The target is GTP cyclohydrolase from Streptococcaceae.

Target sequence: MAFEQTNGRYASFGVVTSLPGEVIDSFWYVIDHYLKGVIPLKSVIRFSIKNRRGKITLVFSQEGYKNVLAVDLSSRFDPFYPSTILVMDKQGKETITLPDEVTLL

Starting minibinder: SWRAVVAAFRSLKGKTWSEETARPAREMAEEINRLIAILEADPGDSGALRELERVFAEWRRRFGSNN

In silico complex, binder last:
């Protein structure tokens, strides 16, 4: 299982330039408090950023897991935010990134 | 030209920063994106261009050496 041992957390250029820090922090909060130890996480996990009454809802998914988990945030939705975020664990290096950056990592 | 600065900034795609570095990098990136938007709407704004060049040079000094 991935995300068991955190040795460092990183953000890609696309994430750094497109999301506010409070939203980035919310991804890590969701992982730490809703996902780790609850769901057997794979090394690549996916989130969709959705608009729900003007606020962000994060929708978790991963390959081979049929259920989705939705977490409502207090942060305002912005249509210019990326719609899909990937979080990757590589031997404890946990990176939040955009789908079009994955091949560049 | 300002488009060359924009291309240089966007060439950083795929680089990563630690959680500690990401916050100040994001704050400067927001300023760079704001200036790019001004120049997209008015490419002749020489004041915005000079500011973009200055801010991007500072970005490179602070964040460009480790990716």
């Amino acid at each position: 299982m991935a995300f068991e041992q955190t040795n460092g957390r990183y953000a890609s250029f696309g994430v750094v330039t497109s999301l506010p820090g409070e939203v980035i922090d919310s991804f890590w909060y969701v992982i730490d408090h809703y996902l780790k130890g609850v769901i057997p996480l794979k090394s690549v996990i996916r989130f969709s950023i959705k608009n729900r009454r003007g606020k962000i809802t994060l929708v978790f998914s991963q390959e081979g897991y049929k259920n989705v988990l939705a977490v409502d945030l207090s942060s305002r939705f912005d249509p210019f935010y990326p719609s899909t975020i990937l979080v990757m664990d590589k031997q404890g290096k946990e990176t939040i990134t955009l789908p079009d950056e994955v091949t560049l990592l | 030209s300002w488009r060359a600065v924009v291309a240089a900034f966007r060439s950083l795609k795929g680089k990563t920063w630690s959680e500690e570095t990401a916050r100040p990098a994001r704050e400067m990136a927001e300023e760079i994106n704001r200036l790019i938007a001004i120049l997209e709407a008015d490419p002749g704004d020489s004041g915005a261009l000079r500011e973009l060049e200055r801010v991007f040079a500072e970005w490179r000094r602070r964040f460009g050496s480790n990716n």

Every structure and binding outcome here is a prediction drawn from a modelled interface, not a measurement.

The swap p.Thr16Trp, compared with the starting design, is predicted to reduce affinity for the target. Thr16 lies in the binder's strand, against target Ala11 and Ser12, and with tryptophan there the binder cannot be placed reliably. A small, branched side chain suits a strand, while a double ring may crowd the pairing of the two chains. The starting design remains the parent sequence, the best so far and the base for each new mutant.

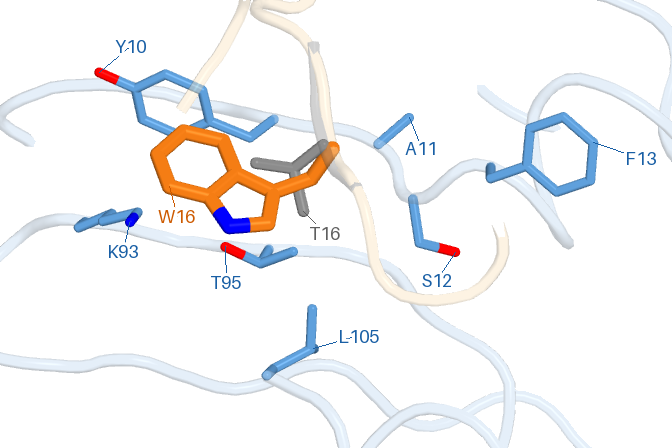
Binder p.Thr16Trp near target Ala11 and Ser12, with the old side chain gray, the new one orange and target residues blue. The close-ups each come from a single predicted structure, whose polar contacts are dashed; the discussion ignores those that don't recur across predictions.

For p.Glu19Arg, the prediction flags a loss of affinity. Binder Glu19, in the second helix, forms a backbone hydrogen bond with target Arg9 and sits near the similarly charged target Asp25. Reversing its charge might seem helpful, yet the mutant has no dependable pose and is dropped. Arginine may simply trade repulsion from Asp25 for repulsion from Arg9.

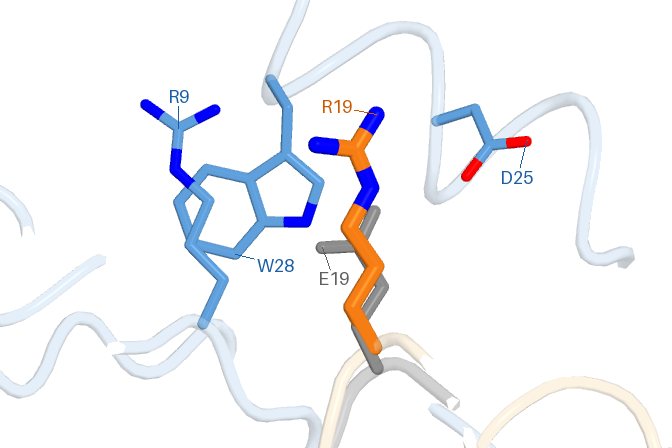
Binder p.Glu19Arg with target Arg9, Asp25 and Trp28.

Checked in silico, p.Ala29Val looks like a downgrade. Ala29, on the binder's second helix, rests against target Thr17, and valine leaves the docking uncertain. The gap may have room for only a methyl group, and valine is also less at home in a helix. Alanine stays.

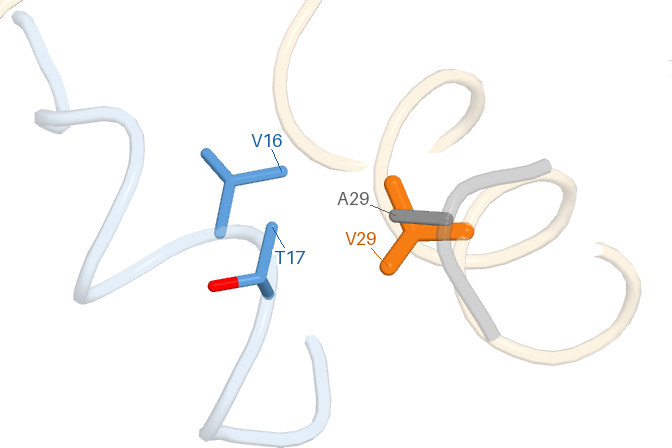
Binder p.Ala29Val beside target Val16 and Thr17.

For p.Lys13Pro, the predicted outcome is a large loss of affinity. From a binder loop, Lys13 forms a salt bridge with target Asp100 and lies against Glu101 and Leu104. Proline removes the charge and restricts the backbone, either of which could explain why no convincing complex emerges. The parent sequence stands.

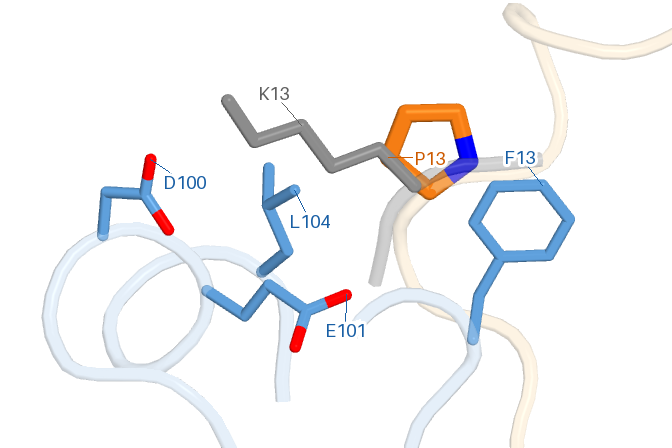
Binder p.Lys13Pro with target Asp100, Glu101 and Leu104.

The p.Glu19Lys change is expected to hurt binding badly. Where glutamate holds a backbone bond to target Arg9, lysine gives no settled arrangement and is discarded. Both positive residues fare poorly at this position, suggesting that the nearby target Asp25 is a poor guide when considered alone.

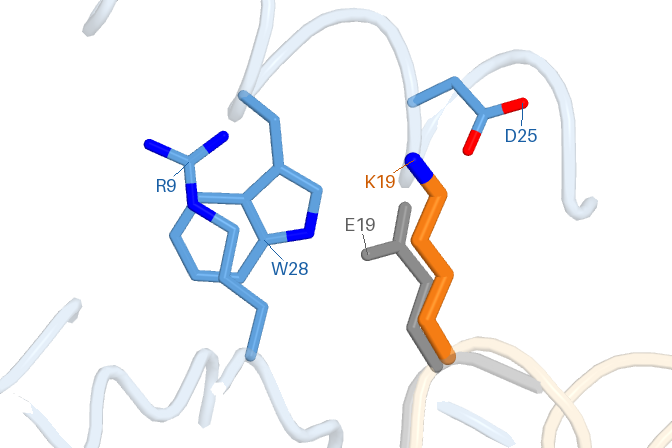
Binder p.Glu19Lys near target Arg9, Asp25 and Trp28.

Once p.Gly14Arg is introduced, the design is predicted to bind far more weakly. Gly14, in the binder loop, hydrogen-bonds through its backbone to target Glu101. Arginine would seem to complement that acid, but the mutant cannot be docked with confidence. The loop may need a bend or a close approach that glycine alone allows, and glycine is retained.

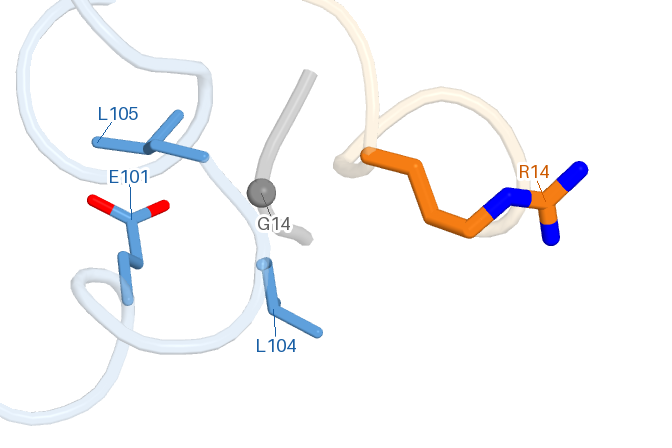
Binder p.Gly14Arg with target Glu101, Leu104 and Leu105.

The combination p.Phe9Leu + p.Lys13Arg + p.Arg26Asn, compared with the parent sequence, is predicted to reduce affinity. Phe9, in the binder's first helix, touches target Phe13 and Thr17, binder Lys13 pairs with target Asp100, and Arg26 stretches from the second helix across target Val16, Pro20 and Gly21. The mutant has no trustworthy pose and is set aside. The shorter side chains at 9 and 26 may cover less surface, but no single swap can be blamed.

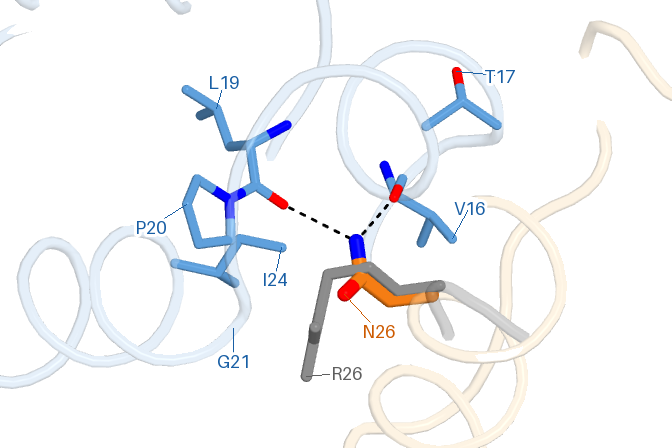
Binder p.Arg26Asn near target Val16, Pro20 and Gly21.

On p.Asn33Asp, the model flags an affinity loss. Asn33, in the binder's second helix, hydrogen-bonds to the backbone of target Thr17, while aspartate leaves the complex unresolved. The two residues are nearly the same shape, so the amide's ability to donate a hydrogen bond, or its lack of charge, probably matters. The swap is not kept.

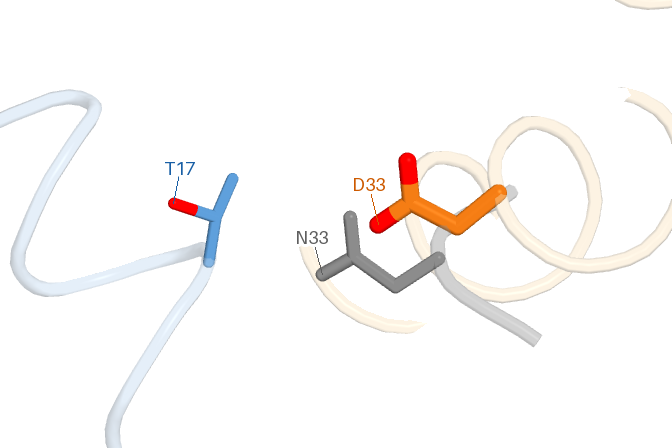
Binder p.Asn33Asp beside target Thr17.

Checked in silico, p.Leu12His + p.Lys15Ser + p.Ala22Arg looks like a wash. Binder positions 12 and 15 keep, respectively, their packing and their backbone bond with target Phe13. In the second helix, Ala22 only grazes target Ala11 and Val16, whereas Arg22 reaches Ile24 and forms a salt bridge with Asp25. Binder Arg26 gains hydrogen bonds to the backbone of target Val16 and Leu19 but leaves Pro20 and Gly21, and binder Phe9 loses target Thr17. Gains and losses may cancel, and the parent sequence is unchanged.

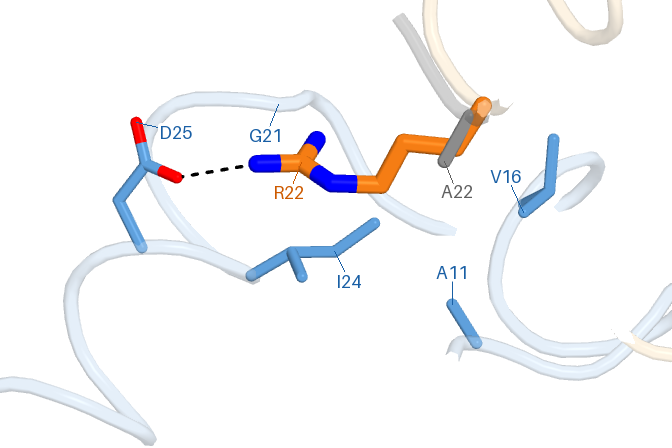
Binder p.Ala22Arg with target Ala11, Val16, Ile24 and Asp25.

For p.Arg10Ala, the predicted outcome is a loss of affinity. Arg10, in the binder's first helix, only brushes target Phe13, yet with alanine the binder finds no clear placement. So faint a contact does not readily explain the result, though side-chain bulk may count here. Alanine is rejected.

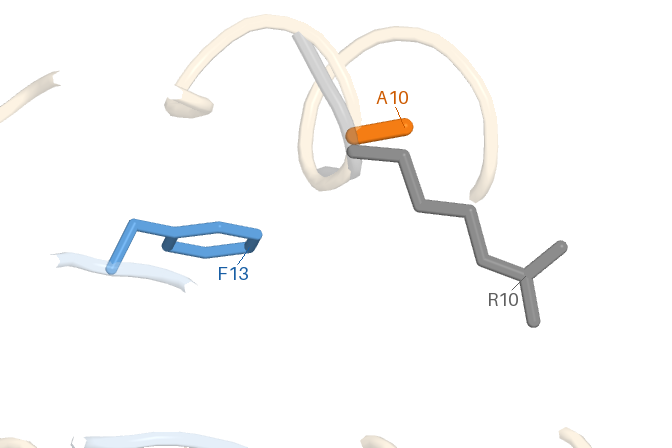
Binder p.Arg10Ala beside target Phe13.

The p.Phe9Leu change, now made alone, is computed to hurt binding severely. The binder's ring lies against target Phe13 and Thr17, and leucine yields no reliable complex. Hydrophobic character alone seems insufficient, with the breadth and flatness of the ring probably contributing to the fit. Phe9 stays.

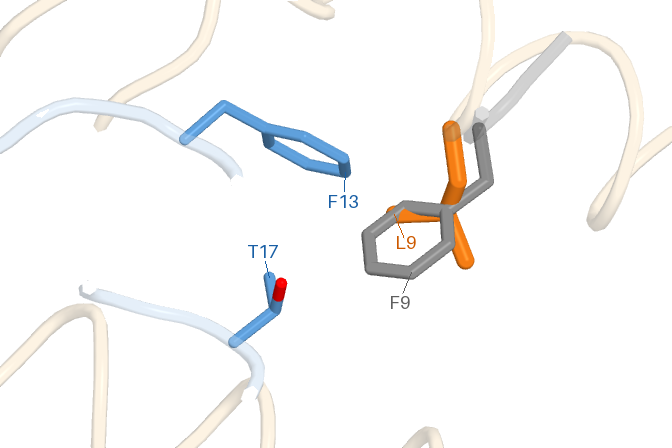
Binder p.Phe9Leu with target Phe13 and Thr17.

With p.Lys13Trp in place, the design becomes a far weaker binder in the model. Tryptophan cannot reproduce lysine's salt bridge to target Asp100, and the mutant's position is uncertain. As with proline, the result is consistent with this acidic patch preferring a flexible, positive side chain. Lysine is retained.

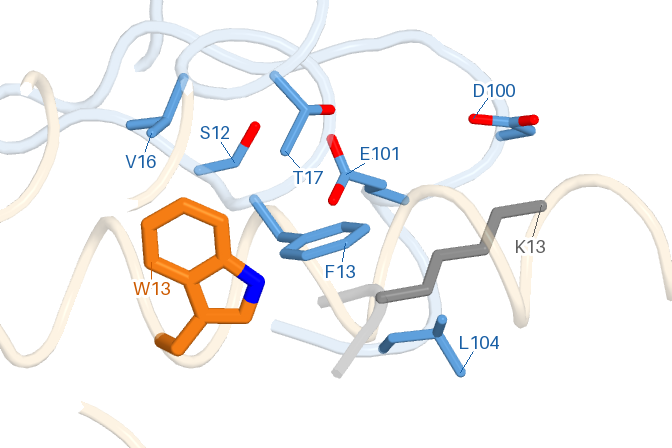
Binder p.Lys13Trp, laid onto the earlier design's pose, near target Asp100, Glu101 and Leu104.

The swap p.Ser18Asp, compared with the parent sequence, is predicted to enhance affinity. This binder strand position touches target Tyr10 both before and after, but neighbouring binder Glu19 no longer sits close to the like charge of target Asp25. That relief may contribute, as may a general attraction between the new aspartate and target Arg9. This mutant becomes the parent sequence.

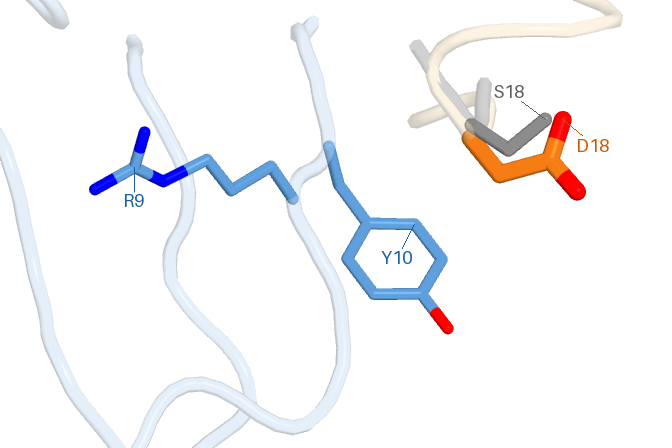
Binder p.Ser18Asp beside target Arg9 and Tyr10.

For p.Gly14Tyr, the prediction flags a large loss of affinity. Glycine's backbone bond to target Glu101 gives way to an ill-defined complex, and the swap is dropped. Arginine and tyrosine differ in chemistry but fare alike, which points to limited space or backbone geometry in the loop.

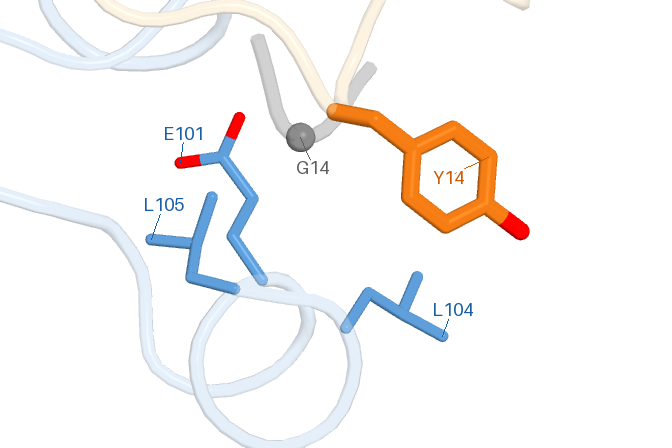
Binder p.Gly14Tyr near target Glu101, Leu104 and Leu105.

Checked in silico, p.Glu19Asp looks like a step down. In the current parent sequence, binder Glu19 lies against target Arg9 as well as bonding to its backbone, and aspartate does both too. The contacts do not explain the loss, although aspartate is shorter and generally less suited to helices. It is not carried forward.

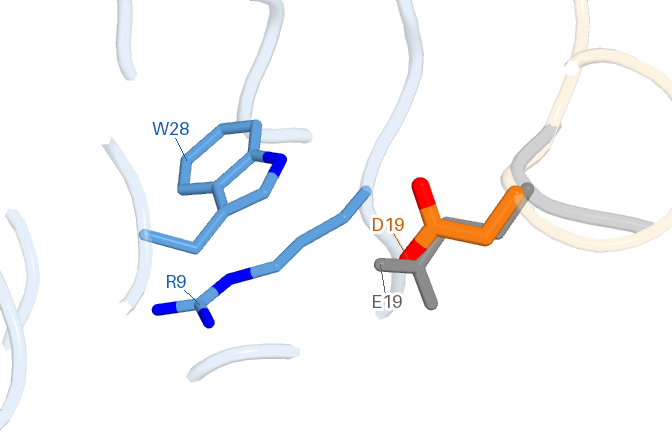
Binder p.Glu19Asp with target Arg9 and Trp28.

For p.Trp59Phe, the predicted outcome is a large gain of affinity. Trp59 reaches from the binder's third helix to target Phe13, whereas phenylalanine makes no lasting target contact, and binder Phe9 also loses touch with target Thr17. Lost contacts do not account for a gain; perhaps the smaller ring lets the binder's helices settle together better. The parent sequence now carries Asp18 and Phe59.

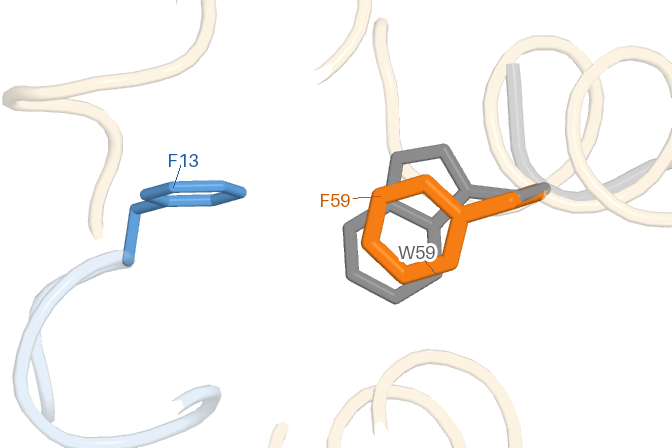
Binder p.Trp59Phe with target Phe13.

The p.Asp18Asn change is expected to hurt binding. Both residues rest against target Tyr10 and are similar in size, so packing does not separate them. Aspartate now outperforms two neutral residues, serine and asparagine, suggesting that its charge is useful near target Arg9. Asp18 stays.

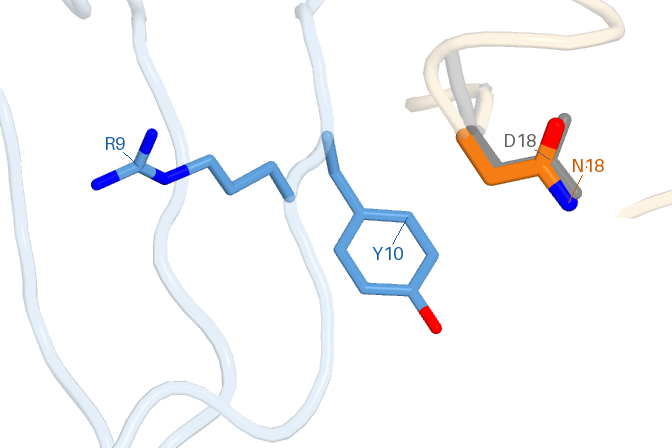
Binder p.Asp18Asn beside target Arg9 and Tyr10.

Once p.Arg10Phe + p.Glu19Leu + p.Asn33Gln is introduced, the design is predicted to bind more tightly. Binder Phe10 sits against target Phe13, which arginine only skims. Binder Leu19 keeps the backbone bond and packing with target Arg9 and adds Tyr10 and Trp28, while Gln33 preserves the hydrogen bond to the backbone of target Thr17. Better nonpolar coverage of the target's aromatic rings is a plausible cause, but no swap is tested alone. All three join the parent sequence.

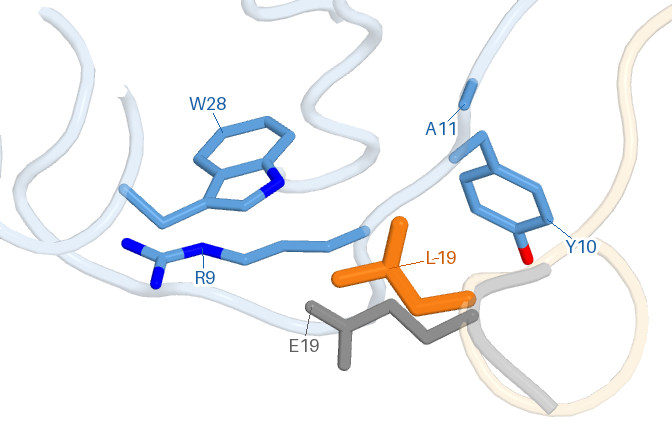
Binder p.Glu19Leu with target Arg9, Tyr10 and Trp28.

The combination p.Leu12Phe + p.Pro24Arg + p.Leu39Ala, compared with the parent sequence, is predicted to leave affinity about the same. In the binder's first helix, Phe12 touches target Phe13 as leucine does. Positions 24 and 39, in the second helix, have no persistent target contact before or after. The larger ring finds no new partner, and the swaps are not kept.

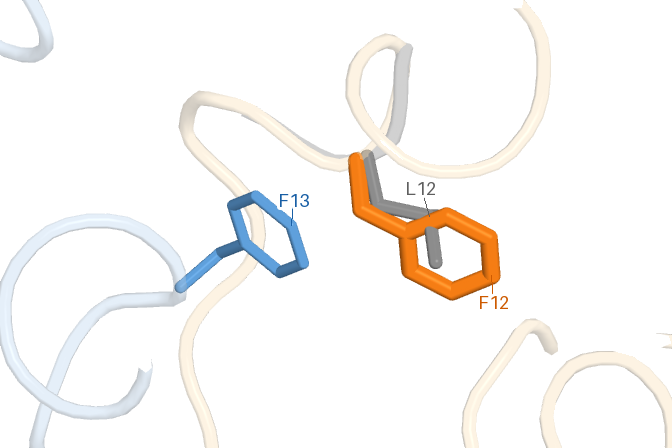
Binder p.Leu12Phe beside target Phe13.

The best design overall carries p.Arg10Phe + p.Ser18Asp + p.Glu19Leu + p.Asn33Gln + p.Trp59Phe. Its interface is modelled with confidence, and it is predicted to bind far better than the starting design.

Final sequence: SWRAVVAAFFSLKGKTWDLETARPAREMAEEIQRLIAILEADPGDSGALRELERVFAEFRRRFGSNN

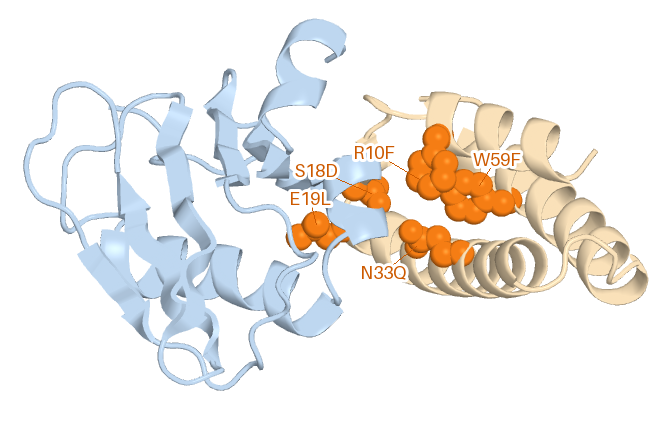
The whole final complex, with the target pale blue, the binder pale orange and side chains that differ from the start as orange spheres.

Against this target, the predictions favor a binder that pairs its backbone with the target's strand and surrounds target Phe13 with nonpolar side chains. Binder Lys15, Trp17 and Leu19 make the backbone bonds, to target Phe13, Ala11 and Arg9 respectively. Binder Phe9, Phe10, Leu12 and Trp17 gather around target Phe13, and Phe9 again touches target Thr17 in the final design. Along the pairing, the favored residues are a compact threonine at 16, a negative aspartate at 18 and, as part of a combined change, a leucine at 19 that reaches target Tyr10 and Trp28.

Around that centre, the predictions favor binder Lys13 facing target Asp100, glycine at 14, a long Arg26 across target Val16, Pro20 and Gly21, a small alanine at 29, and an amide at 33 for the backbone of target Thr17. At 59, phenylalanine is preferred to tryptophan despite making less contact. The predictions argue against bulk at 14, 16 or 29, a positive charge or aspartate at 19, aspartate at 33, proline or tryptophan at 13, and trimming position 9 to leucine or position 10 to alanine.